Biochemist: Which surface does this 75-residue minibinder cover on its target, a gamma carbonic anhydrase family protein?

The target sequence: MTIRMFKGKKPIIDPSAFIDETALIIGDVTIHREVSLWPFTVIRGDIEPIEIGAETNVQDHTVVHTDPGYPTRIGERVTIGHRCVIHGCTVEDEVIIGMGAVLLTGSRVRRRCIIGAGAVVREGQEIPEGSIAVGVPAKIVRTVTEKDVERILDNAKSYLELARRHFGKR

The starting binder: SGFVPTEADARRVYRRLLEAIQRFDPGLKLTPEEIAEIVAQVLAQPVEIGAPYDDEQLDRFLKVRLESERARKAR

Predicted starting complex, target first:
Amino acid sequence: MTIRMFKGKKPIIDPSAFIDETALIIGDVTIHREVSLWPFTVIRGDIEPIEIGAETNVQDHTVVHTDPGYPTRIGERVTIGHRCVIHGCTVEDEVIIGMGAVLLTGSRVRRRCIIGAGAVVREGQEIPEGSIAVGVPAKIVRTVTEKDVERILDNAKSYLELARRHFGKR
Amino acid sequence: SGFVPTEADARRVYRRLLEAIQRFDPGLKLTPEEIAEIVAQVLAQPVEIGAPYDDEQLDRFLKVRLESERARKAR
């Protein structure tokens, strides 16, 4: 685990967080309870702050960064798939960001959305609550169902359980 | 590690923890053991990641930590 201070700001990390030893966390970053950071994640809060809400999982090789005037805020029980770019944007609670997706500066993904693998959410684009969006650029293709919500919540819970097995916490 | 917390360090953290409870979650009841654990977690922050928390950062850490404690007790 590599944790670095930047300009007098060092990461604030809840002791219950599961952080892989290859993860890199820099600067003004707040990591809430039972967040999991998987191998080779980079969370760099050196321009604007980054906040990651409770029980969110940030999977392998994902990069979280910011832009001037655009902090990054990720809510609770969010799944951020492998190799994503989360950049200067807001992701609300109980969202799935499919592997390889790119969320550009100023974008907002509202609560209970699913963003398809490899999708690009454009600068300033808003994905309304309960939407499934795919493609480059992301387009809404349908609304989430109750089964989709169950899958969102189950996925977050499954990753929490998996983190406990990997990091030895219960 | 070259950093060894002093008694003054522990008293500072303890006072700010009590203040944080009153400010952020006045209904949260902590046992002496839970208080000691939180104080120890603050004091055990690795020195290699920078200086000990200043007061602002300590209060932010304690707010996050108390939210975590409330969630743990609700389980």

Structural biologist: Mostly loops near the target's N-terminus, around Lys10 to Pro15, and a stretch from Asp28 to Glu34 that includes a short strand. All structures and binding effects here come from computational prediction, not laboratory testing. Each trial is compared with the reference, the best design so far.

Biochemist: What would you expect E37R to do to binding, if anything?

Structural biologist: Probably weaken it greatly: no reliable bound arrangement is predicted. The binder's Glu37, in helix 2, has no stable contact with the target, so contacts don't explain this. Reversing the charge might disturb the binder itself.

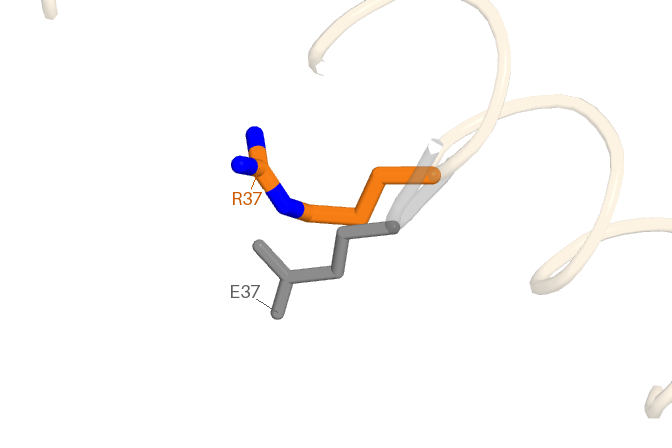
E37R, with no target residue near enough to draw; close-ups show the old side chain in gray, the new in orange and target residues in blue. These views use one predicted model apiece and draw its polar contacts as dashes; some don't hold up in repeat predictions, and the text doesn't count them.

Biochemist: Would F61H count as affinity-maturing?

Structural biologist: No, it is predicted to erode affinity severely, leaving no dependable placement on the target. The binder's Phe61, in helix 3, rests against the target's Ile12 and Pro15. Histidine's smaller, more polar ring presumably suits that nonpolar patch poorly.

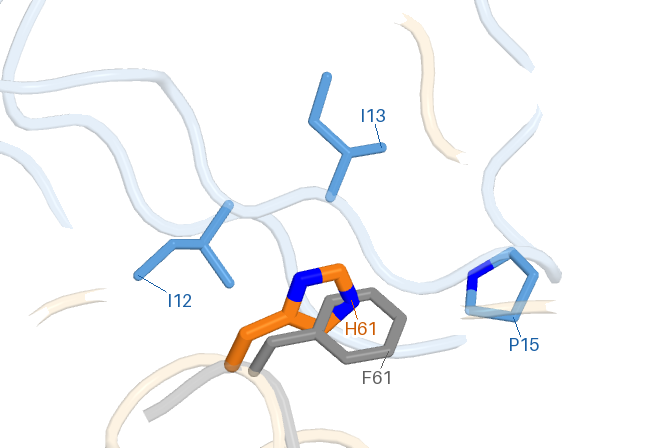
F61H with the target's Ile12, Ile13 and Pro15.

Biochemist: Could Q57E give the binder a tighter hold?

Structural biologist: Yes, a much tighter predicted hold, and it becomes the reference. Gln57, in binder helix 3, only grazes the target, whereas glutamate lies against the target's Lys10 and forms a salt bridge with it.

The surrounding contacts shift too. The binder's Gln45 now touches the target's Ile13 and hydrogen-bonds to its backbone, and the backbone of binder Pro52 bonds to Lys10. Binder Arg60 is no longer near the target's like-charged Lys9, while Phe61 and Val64 give up contact with target Pro15 and Asp14, respectively. The new charge pair plausibly helps seat the binder.

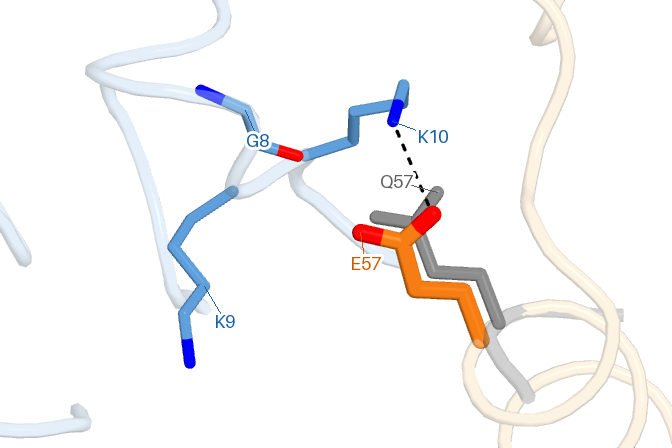
Q57E with the target's Gly8, Lys9 and Lys10.

Biochemist: Up, down or flat: binding after P46A?

Structural biologist: Sharply up in the prediction, so the reference now carries Q57E+P46A. Neither residue at this helix 2 position keeps contact with the target. The binder's Arg75 is no longer close to the target's Arg33, but that hardly explains so large a gain. Proline lacks the backbone NH that helices use for hydrogen bonding, so alanine may steady the helix.

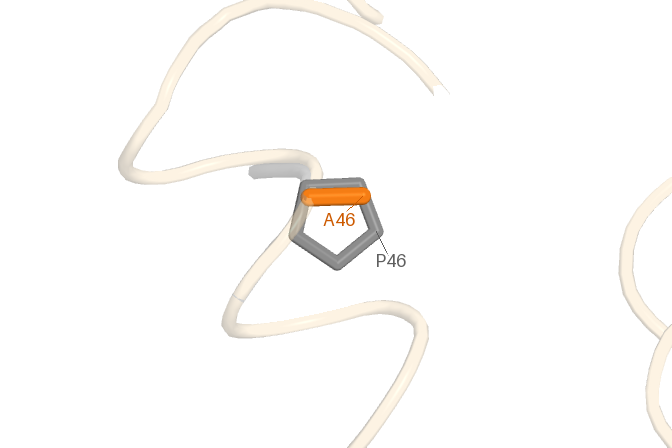
P46A, with no target residue near enough to draw.

Biochemist: What's the likely effect of V64M?

Structural biologist: Likely a loss in predicted binding. The binder's Val64, in helix 3, sits against the target's His32. Methionine keeps that contact and also reaches Ile12, Ile13 and Asp14, while binder Arg75 returns to Arg33's vicinity. Touching more is not necessarily fitting better, and the longer side chain may crowd the site.

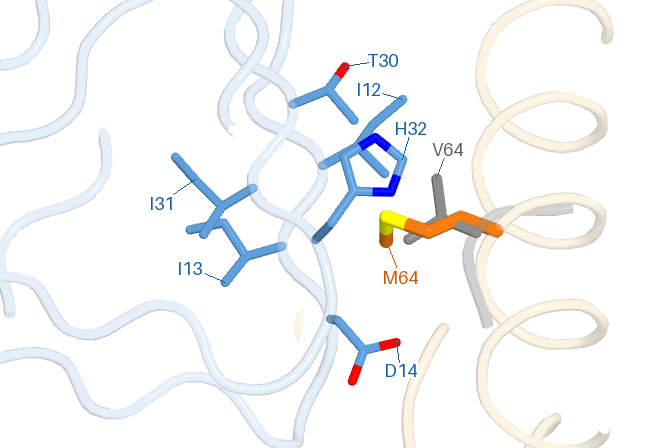
V64M with the target's Ile12, Ile13, Asp14, Thr30, Ile31 and His32.

Biochemist: If we swap in E57Q, does the binder hold on any differently?

Structural biologist: Yes, it is predicted to lose some hold. Like glutamate in the current reference, glutamine lies against the target's Lys10 and hydrogen-bonds to its backbone, but it cannot form the salt bridge. Binder Phe61 also loses a contact it has with target Ile13. Since the side chains are nearly the same shape, this points to the charge.

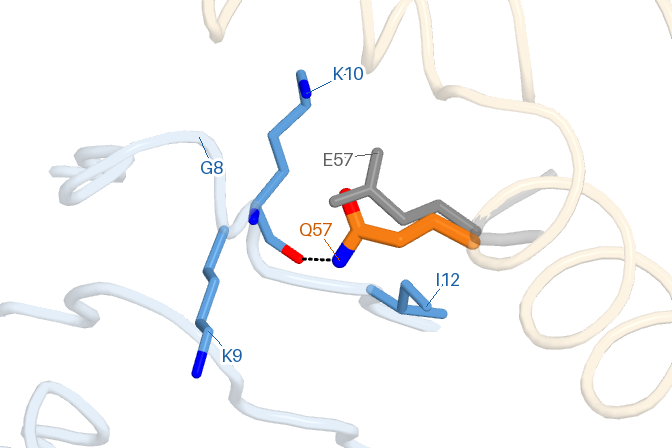
E57Q with the target's Gly8, Lys9, Lys10 and Ile12.

Biochemist: What would you expect from L62F?

Structural biologist: Probably weaker binding, by the prediction. Neither side chain at this helix 3 position makes lasting contact with the target. Yet binder Glu57 loses its hydrogen bond to the target's Lys10 backbone, and binder Arg60 its salt bridge with target Asp28. The bulkier ring may shift the helix that carries both.

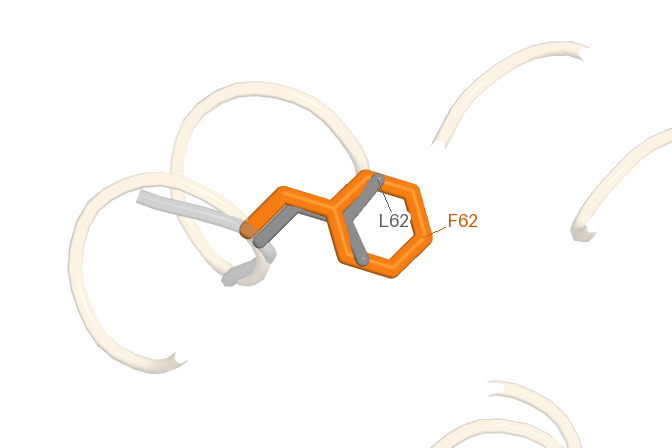
L62F, with no target residue near enough to draw.

Biochemist: Would P52I be considered an affinity-maturing edit?

Structural biologist: No, computed affinity falls. In the binder's loop between helices 2 and 3, either residue merely brushes the target's Lys10, though binder Phe61 comes away from target Ile13. Local contacts say little here; proline's rigidity may help shape the loop.

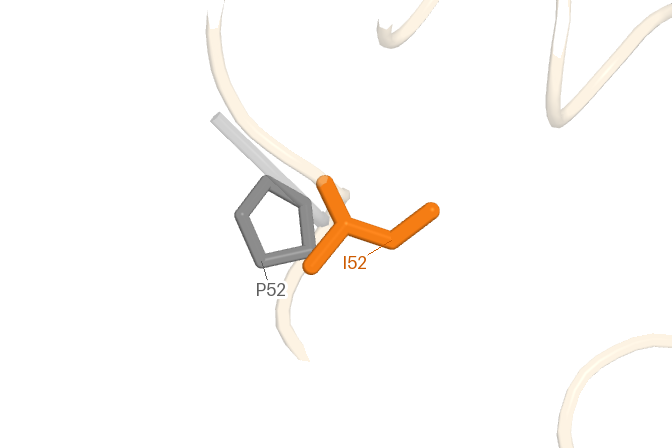
P52I, with no target residue near enough to draw.

Biochemist: Could E57D tighten the hold?

Structural biologist: No, the modelled hold is looser. Aspartate gives up glutamate's salt bridge, backbone hydrogen bond and packing with the target's Lys10, and only skims Gly8 and Ile12. The Phe61 contact with Ile13 goes, and binder Arg75 nears target Arg33 again. Aspartate is one methylene shorter, so this position apparently needs reach as well as charge.

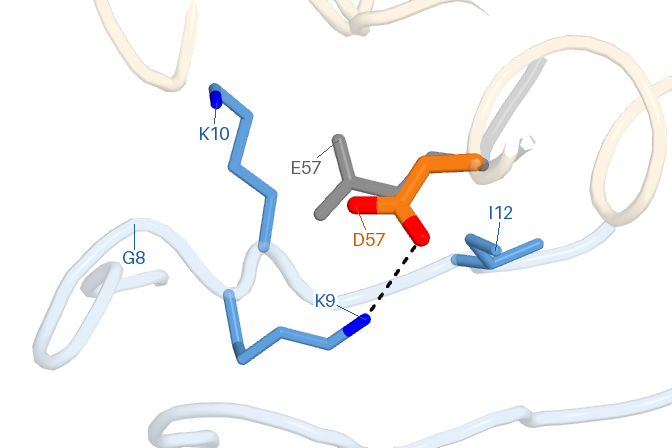
E57D with the target's Gly8, Lys9, Lys10 and Ile12.

Biochemist: Binding after Y53Q: up, down or flat?

Structural biologist: Far down in the prediction, with no trustworthy complex. The binder's Tyr53, in the same loop as Pro52, leans on the target's Lys10 and hydrogen-bonds to the backbone of Pro11. Glutamine can form hydrogen bonds, but it lacks the broad ring that probably supports lysine's hydrocarbon stretch.

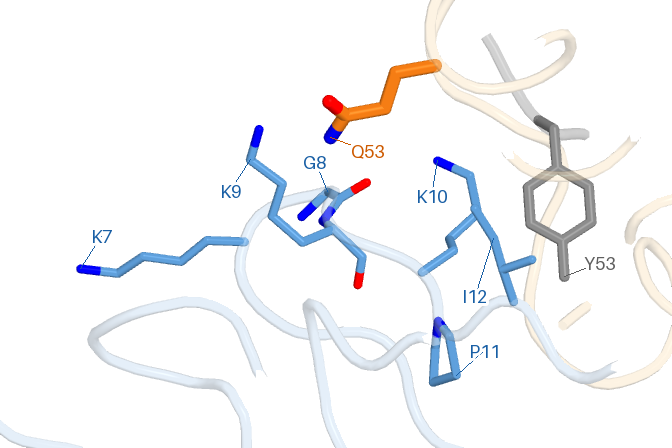
Y53Q laid onto the reference's pose, with the target's Lys7, Gly8, Lys9, Lys10, Pro11 and Ile12.

Biochemist: What is I49T likely to do?

Structural biologist: Likely a large loss in predicted binding. Ile49, in binder helix 2, nestles against the target's Ile3, Met5 and Lys10; threonine keeps only Lys10. Binder Glu57 also stops packing against Lys10, and Phe61 against Ile13. A smaller, polar side chain seems unable to cover this hydrophobic patch.

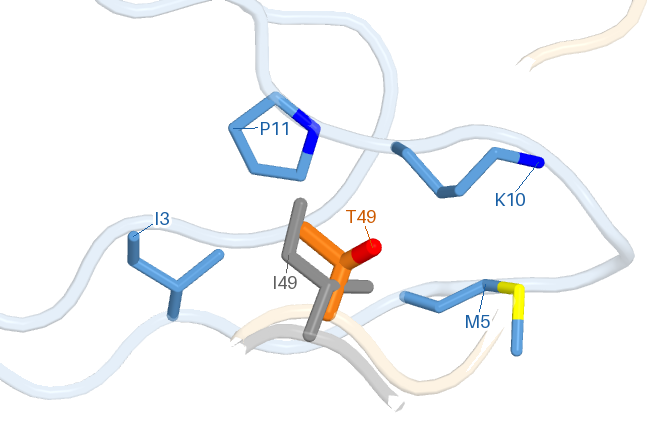
I49T with the target's Ile3, Met5, Lys10 and Pro11.

Biochemist: With A51I swapped in, does the binder hold on any differently?

Structural biologist: Yes, its predicted hold is far weaker. Ala51, in the binder's loop, touches the target's Met5. Isoleucine touches both Met5 and Lys10, but binder Ile49 loses Met5, Phe61 loses Ile13, and Arg75 approaches target Arg33. I infer that the extra bulk displaces its neighbor from a snug site.

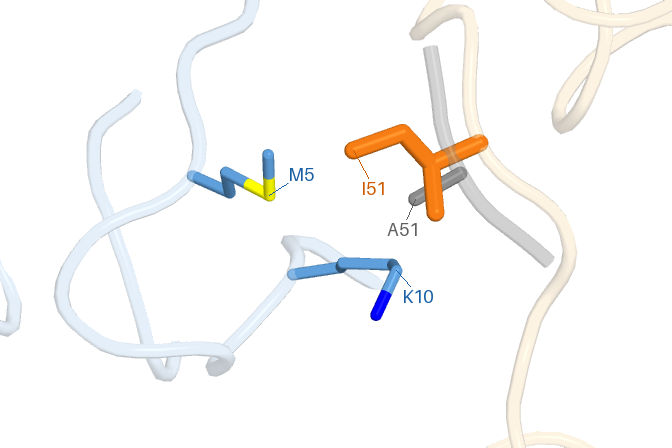
A51I with the target's Met5 and Lys10.

Biochemist: What would you expect V64Y to do to binding strength?

Structural biologist: Probably weaken it, according to the prediction. Tyrosine keeps valine's contact with the target's His32 and adds Thr30. However, binder Arg60 loses its salt bridge with Asp28, and Phe61 its contact with Ile13. Separating binder Arg75 from the target's like-charged Arg164 evidently doesn't compensate. As with methionine, a larger residue appears to fit less well.

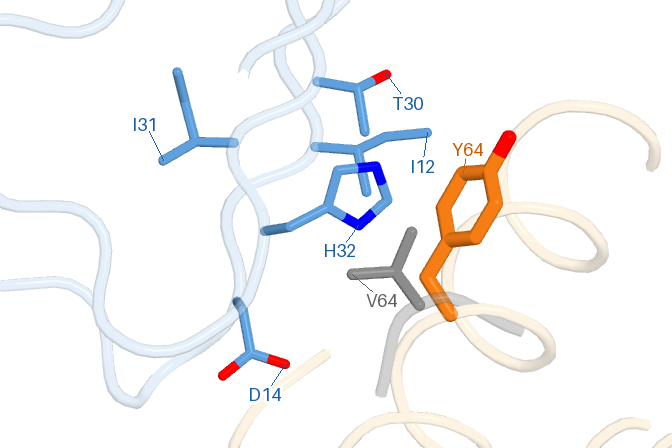
V64Y with the target's Ile12, Asp14, Thr30, Ile31 and His32.

Biochemist: Would Y53I mature affinity?

Structural biologist: No, predicted affinity drops steeply, and the binder finds no convincing position. Isoleucine is hydrophobic, but it has neither tyrosine's flat face for the target's Lys10 nor a hydroxyl to bond with Pro11's backbone. Together with glutamine, it suggests that neither polarity nor hydrophobicity alone is enough here.

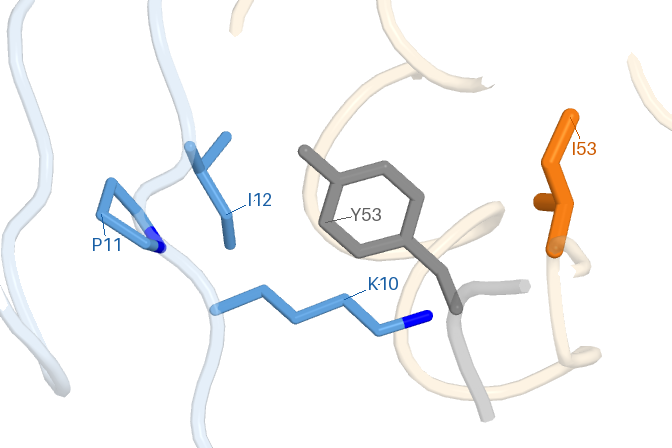
Y53I laid out with the target's Lys10, Pro11 and Ile12.

Biochemist: Could E67Q give a tighter hold?

Structural biologist: No, the computed hold stays similar, and the reference stands. Glu67, in binder helix 3, has only glancing contact with the target's His32 and Arg33, and glutamine just with His32. With no salt bridge at stake, the charge seems dispensable.

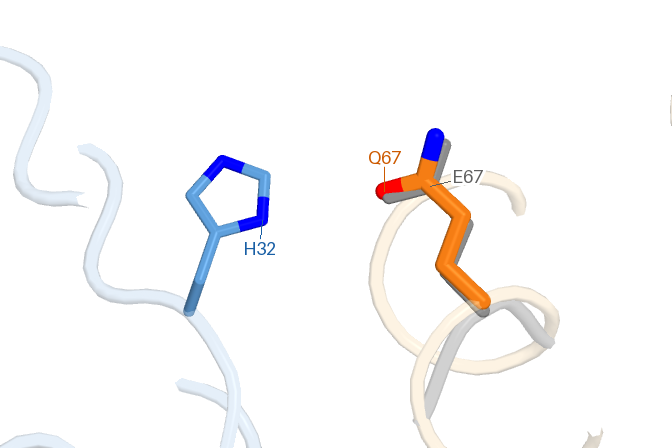
E67Q with the target's His32.

Biochemist: Up, down or flat for E48Q?

Structural biologist: Predicted binding is essentially flat, so the edit is not kept. At this position in binder helix 2, both glutamate and glutamine rest on the target's Ile3. That contact presumably uses the hydrocarbon portion they share.

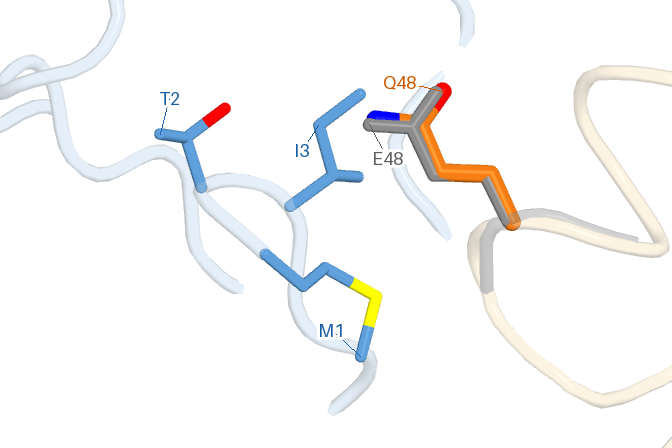
E48Q with the target's Met1, Thr2 and Ile3.

Biochemist: Which design comes out best overall?

Structural biologist: The one carrying Q57E+P46A. It is predicted to bind far better than the starting design, with a confidently modelled interface.

Its sequence: SGFVPTEADARRVYRRLLEAIQRFDPGLKLTPEEIAEIVAQVLAQAVEIGAPYDDEELDRFLKVRLESERARKAR

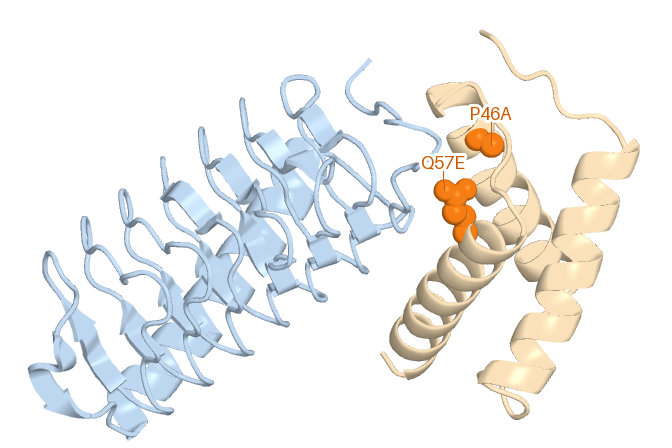
The whole final complex, with the target in pale blue, the binder in pale orange and side chains that differ from the start as orange spheres.

Biochemist: So what does this target want from a binder?

Structural biologist: The predictions favor surrounding the target's Lys10, with the binder's Glu57 supplying charge and reach, and Tyr53 an aromatic face plus a hydrogen bond to Pro11's backbone. They favor nonpolar cover on both sides: binder Ile49 and a small Ala51 at the target's Ile3 and Met5, and Phe61 at Ile12 and Ile13. A compact Val64 suits the target's His32.

The binder's Gln45, Arg60, Ser68 and Arg75 add polar links to the target's Ile13 backbone, Asp28, Asp14 and Glu34, respectively, though no trial edits them. Within the binder, the predictions prefer alanine to proline at 46, and keeping Glu37, Pro52 and Leu62, while positions 48 and 67 tolerate losing their charge.

They argue against extra bulk at 51, 62 or 64, polar replacements at 49 or 61, removing the ring at 53, and shortening or neutralizing Glu57.